Side-chain swaps in a nanobody modelled against a Pseudomonadota 4,5-dioxygenase

The site on this 4,5-dioxygenase from Pseudomonadota poses a mixed chemical problem. A helical stretch places exposed hydrophobic side chains beside several arginines, while a neighbouring loop offers a tryptophan, polar side chains and open backbone. A binder has to cover the nonpolar parts without burying unpaired charges.

Target sequence: MTSYKINEVINYHAHIYFDDFITRRLARELRSNLNNNFNIKLGGWKNNPVGPHTKPMYMVVFGSKLFPNLVPWLMLNRNGLSILIHPQTNDEMLDHTEHCIWMGKALYLDTEKLN

Starting nanobody: DVQLVESGGGLVQAGGSLRLSCAASGFTVSNANMYWGRQAPGKGREWVSGILKGKSSGAYASSVKGRFTISRDNAKNTLYLQMNNLKPEDTALYYCVKEKDDDDDDSTDADAFDYWGQGTQVTVSS

Computed backbone of the complex, before any changes:
């Protein structure tokens, strides 16, 4: 049985997904609120699917010290948006599959794009 | 360059109707995500109705659903907002807005992605 170590986690990613007009407005509002309330790094706004992601989204990068504050805040403030949360390690396949958390509706990921 | 020119505002009594027009240049309205926003005196901007490229029907804020209708006229390159059964709380400066199409935009301002017109005033008297 392989035992994974927490100290191999570089950072965490949260991916905020949207697709229709209403979810786009909610996702923009959430993006502004995240930036105003937390010391995070935001990735660019992706109107077209990129990598394994099959819907438009943006990425949030945050450290382990922020995890116990940010993750519960997202549970309460995601406004129905689907969110993927995963560790960032040297194994992107495991990060997006076995080691991730979904808030709300879990979405299909095209894991062939991780190769 | 993207330009958005709103018209059709004015003074109207409660229960009345207005149609706002947004003449667009620098892009094709059918190929853009667009919406109407408004700002009442002393309040922040809010979206009212929007329509994504490739869609024939719009989305509406709950406060206007059933009363307002967004549409496009591709031949005139114009976005419309038909406003029926107007109420005093609809009084605002109304803006036509085009979303930018850029990927990898790292802006954190909710409005920084968008092109805004100068607005047209709608005043609804009781």
């Amino acid at each position: 049985m392989t035992s994974y170590k927490i100290n191999e986690v570089i950072n965490y990613h949260a991916h905020i997904y949207f697709d229709d007009f209403i979810t786009r407005r909610l996702a923009r509002e959430l993006r502004s609120n995240l930036n105003n309330n937390f010391n995070i790094k935001l990735g660019g706004w992706k109107n077209n699917p990129v990598g394994p992601h099959t819907k438009p989204m943006y990425m949030v990068v945050f450290g382990s010290k922020l995890f116990p504050n940010l993750v519960p805040w997202l549970m309460l403030n995601r406004n129905g948006l689907s969110i993927l949360i995963h560790p960032q390690t040297n194994d992107e396949m495991l990060d997006h599959t076995e080691h991730c958390i979904w808030m709300g509706k879990a979405l299909y990921l095209d894991t062939e794009k991780l190769n | 360059d993207v330009q958005l020119v709103e018209s059709g505002g004015g003074l109207v009594q409660a229960g009345g109707s207005l149609r706002l027009s947004c003449a667009a240049s620098g892009f094709t309205v059918s190929n853009a995500n667009m919406y109407w926003g408004r700002q009442a005196p002393g309040k922040g901007r809010e979206w009212v109705s929007g329509i994504l490229k490739g869609k024939s029907s719009g989305a509406y804020a709950s406060s206007v659903k059933g009363r307002f209708t967004i549409s496009r006229d591709n031949a005139k390159n114009t976005l419309y907002l038909q406003m029926n059964n107007l109420k005093p709380e609809d009084t605002a400066l109304y803006y036509c807005v085009k979303e930018k199409d850029d990927d990898d935009d790292d802006s954190t301002d909710a409005d920084a992605f968008d092109y805004w017109g100068q607005g047209t005033q709608v005043t609804v008297s009781s």

All structures were computed, and each effect came from comparing predicted interfaces rather than from measurement. Numbering is sequential along each chain, with no antibody scheme applied. Swaps always refer to the nanobody.

In the starting design, the first lead, nanobody Y35, W47, L52 and A59 surrounded target F21. Its acidic CDR3 reached the target's arginines and the loop from W45 to N48.

Design 1. A59P, D105G and F113G were combined. A59 in CDR2 had packed against target F21 and I22. In CDR3, the D105 backbone had hydrogen-bonded to target R31 and W45, while F113 had no consistent partner. The predicted result was far worse than the current lead. No reliable pose emerged. Proline and glycine both alter backbone freedom, but no single swap could be blamed.

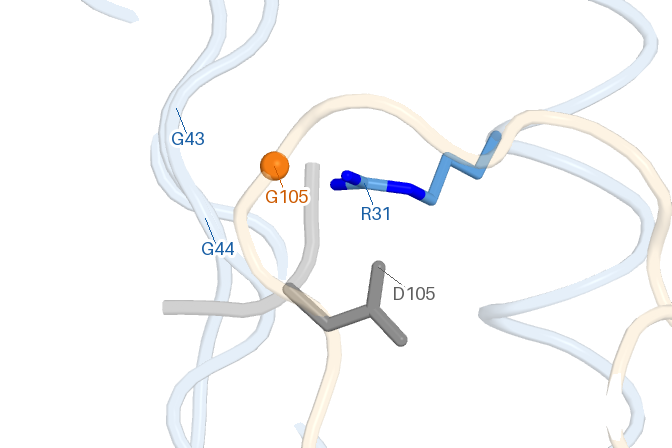
D105G near target R31, G43 and G44, with the old side chain gray, the new one orange and target residues blue. In every panel, a dashed line is a polar contact in that particular model; the text goes by what most predictions agree on, which may be fewer bonds.

Design 2. A59E replaced the methyl group facing target F21 and I22 with an acid. The models suggested that this variant may well bind less tightly than the current lead. E59 still touched target F21 and hydrogen-bonded to its backbone, but no longer packed on I22. It also lay near target D20, so repulsion between like charges probably contributed.

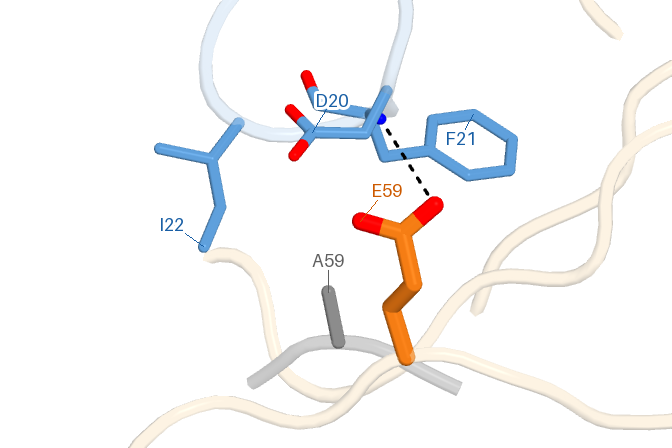
A59E with target D20, F21 and I22.

Design 3. A59V was joined by K100R and D103N in CDR3. A59 had touched target F21 and I22, K100 had no regular contact, and D103 had hydrogen-bonded to target N47 and N48. Computed binding was weaker than that of the current lead. V59 kept its packing and the R100 backbone reached target N47, but N103 traded its position's earlier bonds for backbone pairing with target W45. This rearrangement may have been costly.

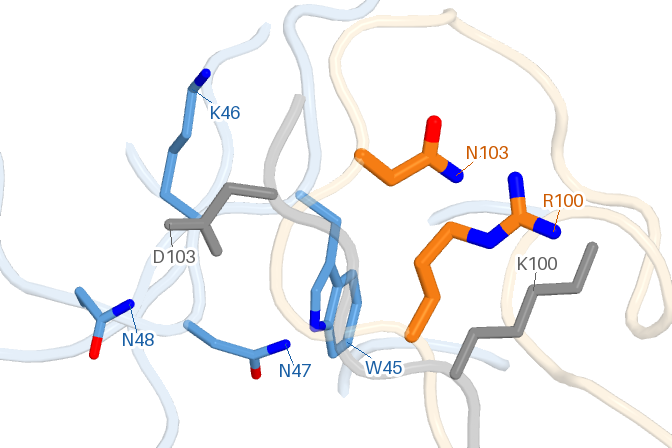
D103N and K100R with target W45, K46, N47 and N48.

Design 4. G50F and I51Y enlarged two CDR2 residues that had only grazed target F21, and E99Y removed the CDR3 acid paired with target R24 and R25. After these swaps, predicted affinity was far lower. The complex could not be modelled with confidence. Crowding and lost salt bridges were both plausible causes.

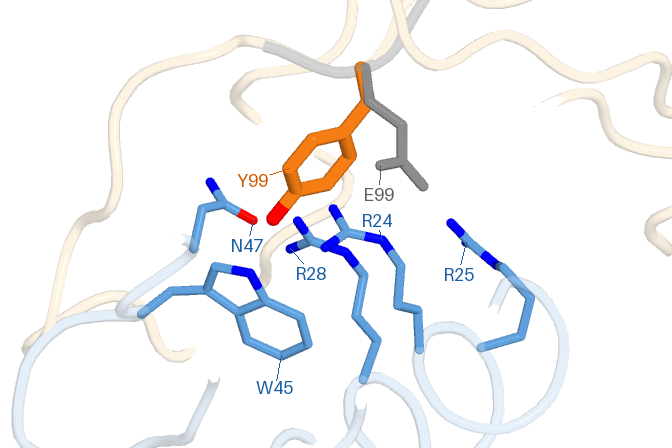
E99Y laid onto the earlier pose, with target R24, R25, R28, W45 and N47.

Design 5. F113V shrank a CDR3 residue with no stable target contact. Against the current lead, the prediction was worse. V113 also lacked a partner, but contacts shifted elsewhere: nanobody K100 approached the like-charged target R28, and S107 lost its bond to target R31. The ring may have helped to shape CDR3.

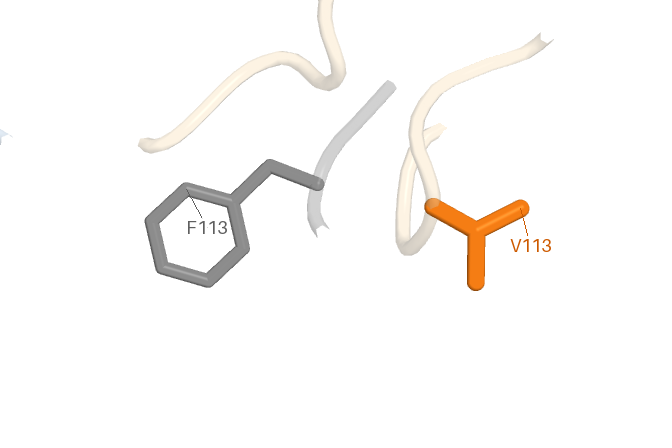
F113V, with the old binder laid onto the new pose and no target residue close enough to draw.

Design 6. S56E and S57A in CDR2 accompanied A112G in CDR3, all at positions without lasting target contacts. The variant was expected to bind about as tightly as the current lead. The new residues likewise engaged nothing, which probably explained the tolerance. The lead was kept.

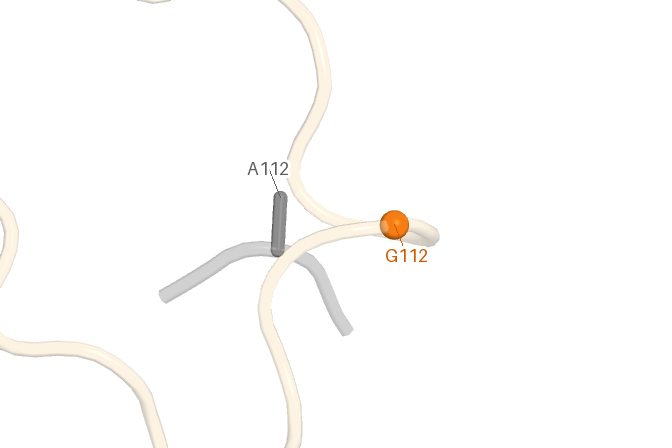
A112G, with no target residue close enough to draw.

Design 7. D105N neutralised a residue whose backbone had bonded to target R31 and W45. Modelled binding was stronger than that of the current lead, which this design replaced. Both bonds persisted, while nanobody D106 and T108 gained contacts with target R31. The old carboxylate had formed no salt bridge, so removing it may have eased repulsion within the acidic CDR3.

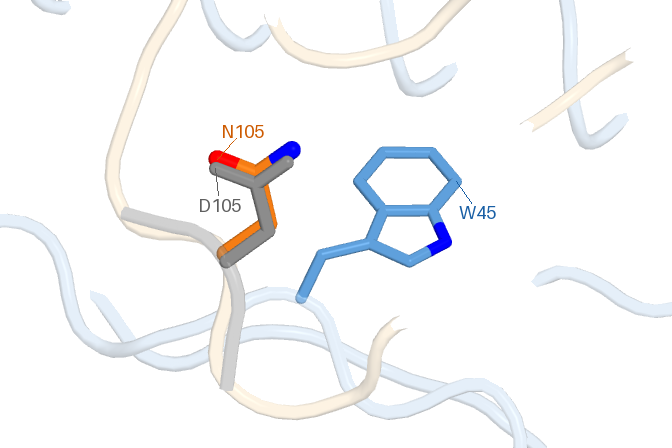
D105N beside target W45.

Design 8. F113Y added a hydroxyl to a ring that, in the current lead, rested against target R28 and W45. After the swap, predicted affinity was lower. Y113 held no consistent contact, and nanobody E99 lost a salt bridge to target R28, although D114 gained one to target R25. In this setting, the hydroxyl apparently displaced the ring.

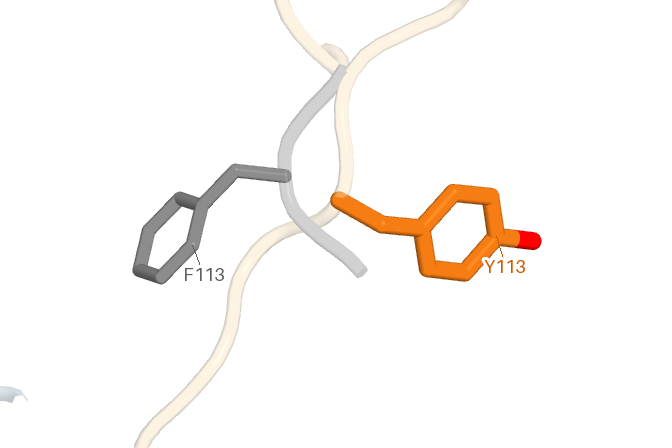
F113Y, with the old binder laid onto the new pose and no target residue close enough to draw.

Design 9. Y35L, N105D and D114T were combined. Y35 in CDR1 had packed against target F21 and R25, the N105 backbone had bonded to target R31 and W45, and D114 in CDR3 had paired with target R28. The computed outcome was worse than the current lead. L35 reached only F21, T114 lost the salt bridge, and D105 kept the backbone bonds but restored the charge disfavored in design 7. Each could have contributed.

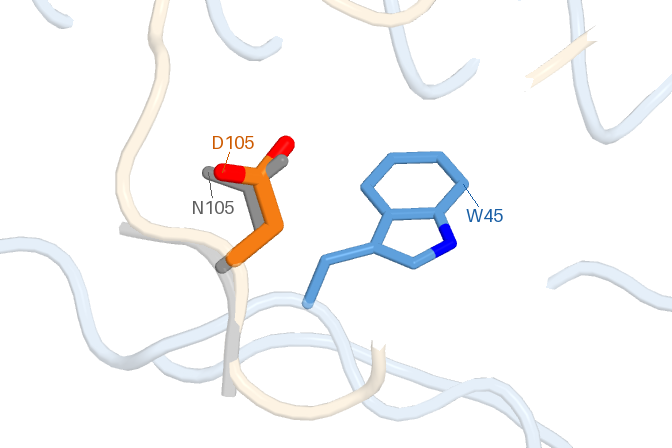
N105D beside target W45.

Design 10. N31D, N105I and F113Y were tested together. N31 in CDR1 had no regular partner, N105 had made backbone bonds to target R31 and W45, and F113 had packed against target R28 and W45. The models indicated that this variant may well bind more tightly than the current lead, and all three swaps were carried forward. Nanobody D31 touched nothing consistently. I105 kept the backbone bonds and added packing on W45, while Y113 retained the ring contacts and hydrogen-bonded to target R31. Since F113Y alone had been unfavorable, its effect seemed to depend on the accompanying swaps, perhaps the isoleucine.

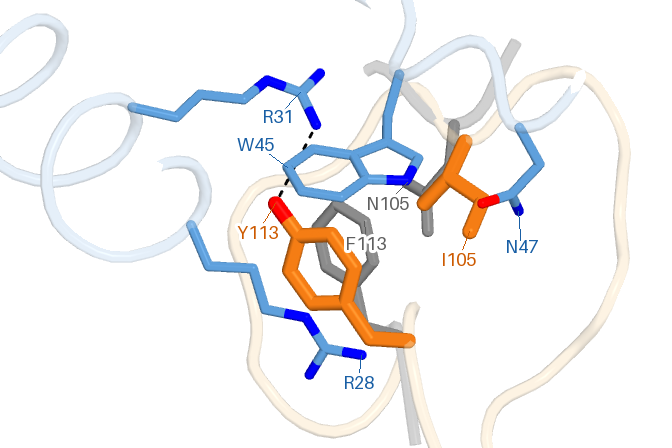
N105I and F113Y with target R28, R31, W45 and N47.

Design 11. G50R, S107T and D114H altered two residues that had lightly touched target F21 and R31, respectively, and the acid paired with target R28. Predicted binding was far weaker than that of the current lead. No dependable pose was found. Adding a bulky cation and removing an acid probably suited this arginine-rich surface poorly.

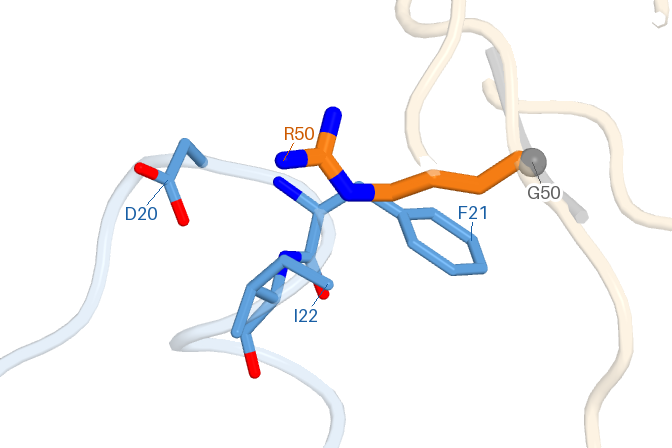
G50R laid onto the earlier pose, with target D20, F21 and I22.

Design 12. N33S, D102T and Y113F were combined. N33 in CDR1 had brushed target R24, the D102 backbone had bonded to target N47, and Y113 had engaged target R28, R31 and W45. After these swaps, computed affinity was lower. S33 had no steady partner, and T102 kept the backbone bond. F113 still packed but lacked the bond to R31, and I105 lost its packing on W45. This was consistent with the tyrosine and isoleucine supporting each other, without proving it.

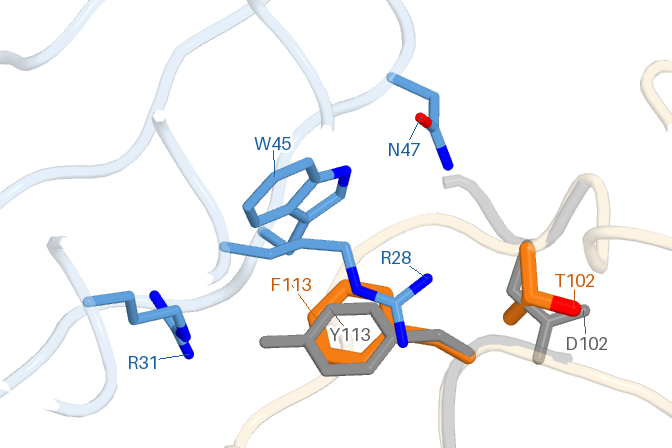
Y113F and D102T with target R28, R31, W45 and N47.

Design 13. S30G in CDR1 joined A110P and A112G in CDR3, none of whose original residues had held a target contact. The predicted result was better than the current lead, and all three were retained. The new residues made no steady contacts either, but the backbones of nanobody D103 and S107 gained bonds to target N47 and R31, respectively. Proline and glycine may have favored a suitable loop shape, though their contributions were not separated.

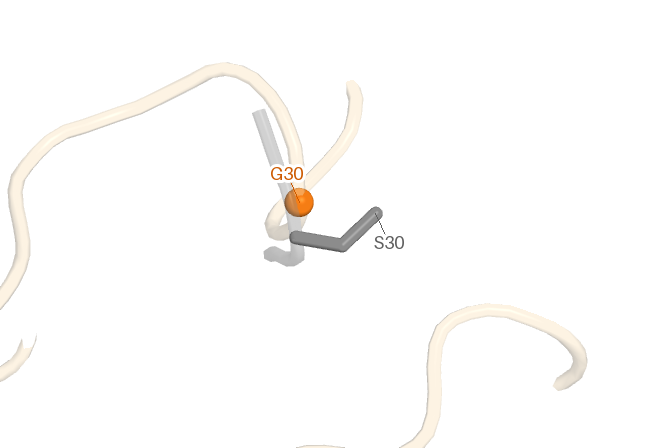
S30G, with no target residue close enough to draw.

Design 14. D106W put a large aromatic group on a CDR3 residue whose backbone had bonded to target R31. The variant was expected to bind far less tightly than the current lead. W106 packed against target K41, L42, G43, M59 and V61, but backbone bonds from nanobody K100, I105 and S107 disappeared, as did its own. The indole probably pulled CDR3 out of register.

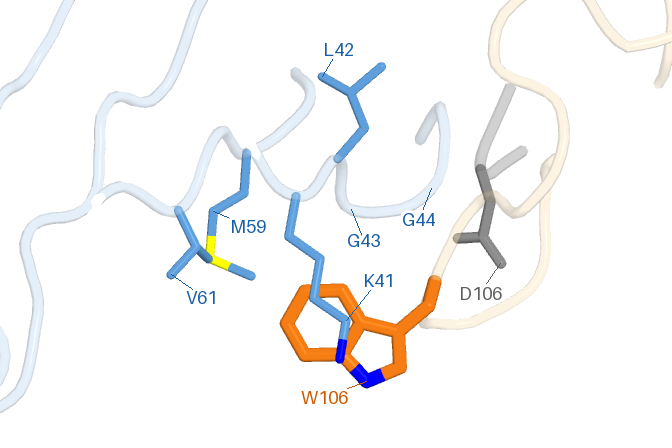
D106W, with the old binder laid onto the new pose, among target K41, L42, G43, G44, M59 and V61.

Design 15. I105D, G112A and Y113F restored three starting residues. I105 and Y113 had both engaged target R31 and W45, with Y113 also against R28, whereas G112 had no partner. Modelled binding was far weaker than that of the current lead. D105 only skimmed target G44 and W45, and neither A112 nor F113 held a contact. The hold on the target loop appeared to have loosened broadly.

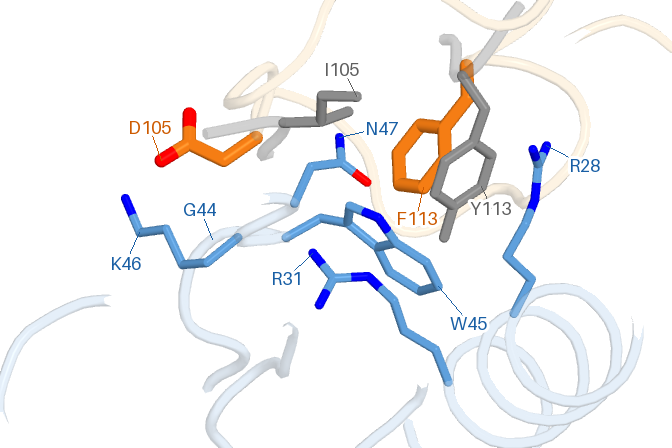
I105D and Y113F with target R28, R31, G44, W45, K46 and N47.

Design 16. L52Y, D103E and D114F were combined. L52 in CDR2 had packed against target D20 and F21, D103 had bonded to target N47 and N48, and D114 had paired with target R28. After these swaps, predicted affinity was far lower. The pose was too uncertain to interpret, and three contact regions had been altered at once.

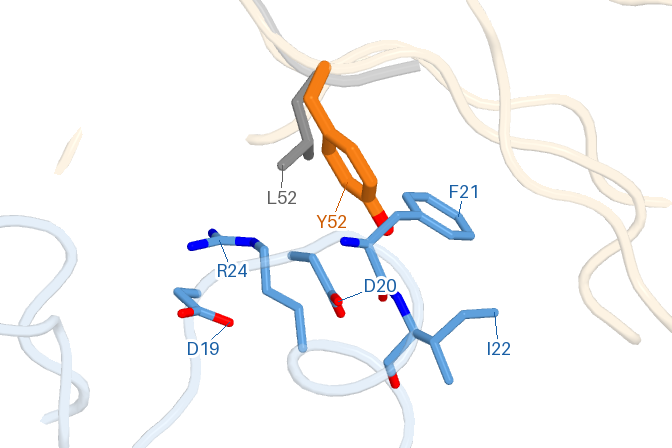
L52Y laid onto the earlier pose, with target D19, D20, F21, I22 and R24.

Design 17. G50S and A59L enlarged residues beside target F21, with A59 also facing I22. T108D changed a CDR3 residue that had rested on target R31. The computed outcome was far worse than the current lead. No credible pose resulted. Limited room around F21 was a possible cause, although T108D could not be excluded.

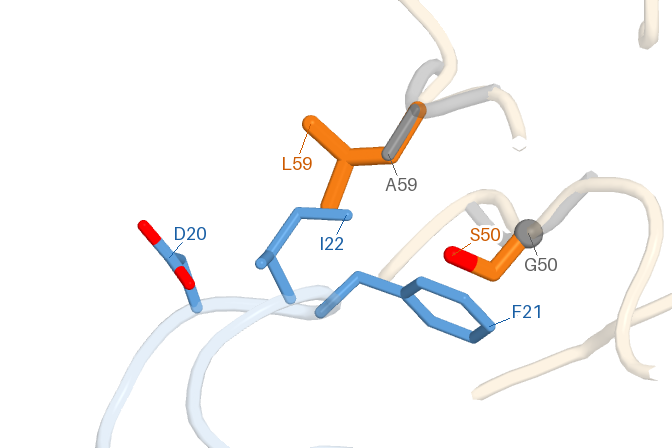
A59L and G50S laid onto the earlier pose, with target D20, F21 and I22.

Design 18. Y35D, I105R and D114Q replaced the ring against target F21 and R25, the residue engaging target R31 and W45, and the acid paired with target R28. The variant was predicted to bind far less tightly than the current lead. It adopted a different pose, in which D35 paired with R28 while R105 and Q114 had no steady partners. One new salt bridge apparently could not offset the lost contacts.

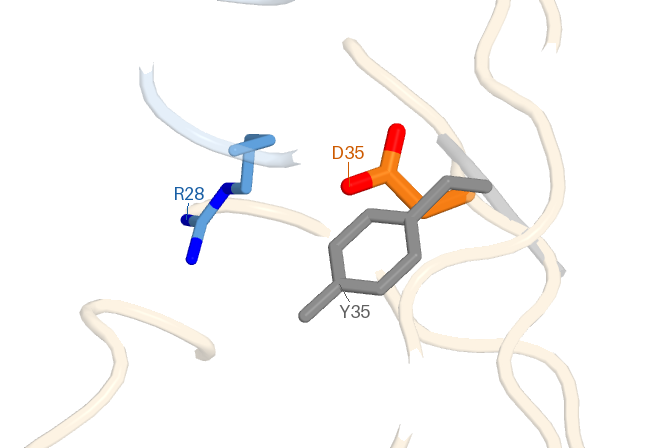
Y35D, with the old binder laid onto the new pose, beside target R28.

Design 13 was the best overall, with a confidently modelled interface and far better predicted binding than the start. It carried S30G, N31D, D105I, A110P, A112G and F113Y.

Final nanobody: DVQLVESGGGLVQAGGSLRLSCAASGFTVGDANMYWGRQAPGKGREWVSGILKGKSSGAYASSVKGRFTISRDNAKNTLYLQMNNLKPEDTALYYCVKEKDDDDIDSTDPDGYDYWGQGTQVTVSS

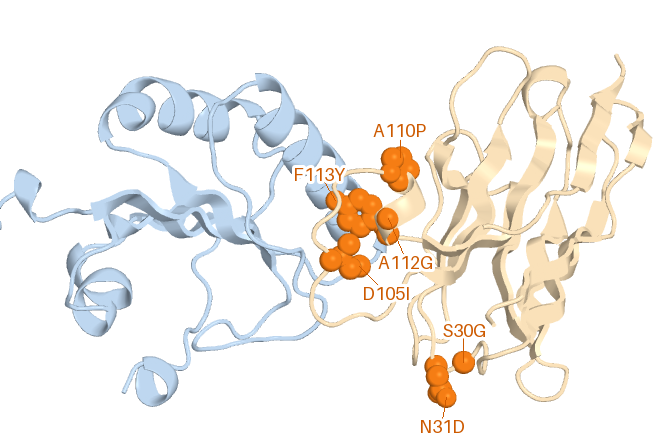
The final complex, with the target pale blue, the binder pale orange and side chains that differ from the start as orange spheres.

The predictions favored a close nonpolar fit around target F21 and I22, supplied by nanobody Y35, W47, L52 and A59. Small residues were preferred at 50 and 59, although only A59E was tested alone. Acids suited positions with a cationic partner: nanobody E99 with target R24, R25 and R28, D114 with R28, and D104 with K46.

The CDR3 backbone carried much of the remaining interface, bonding to target N47 through positions 100, 102 and 103, to W45 through 105, and to R31 through 105 to 107. The models favored an uncharged residue at 105 and an aromatic ring at 113, with tyrosine succeeding only in designs that also carried I105 and D31. They disfavored an acid beside target D20, tryptophan at nanobody position 106, and combinations that removed paired acids or disturbed the CDR3 backbone bonds.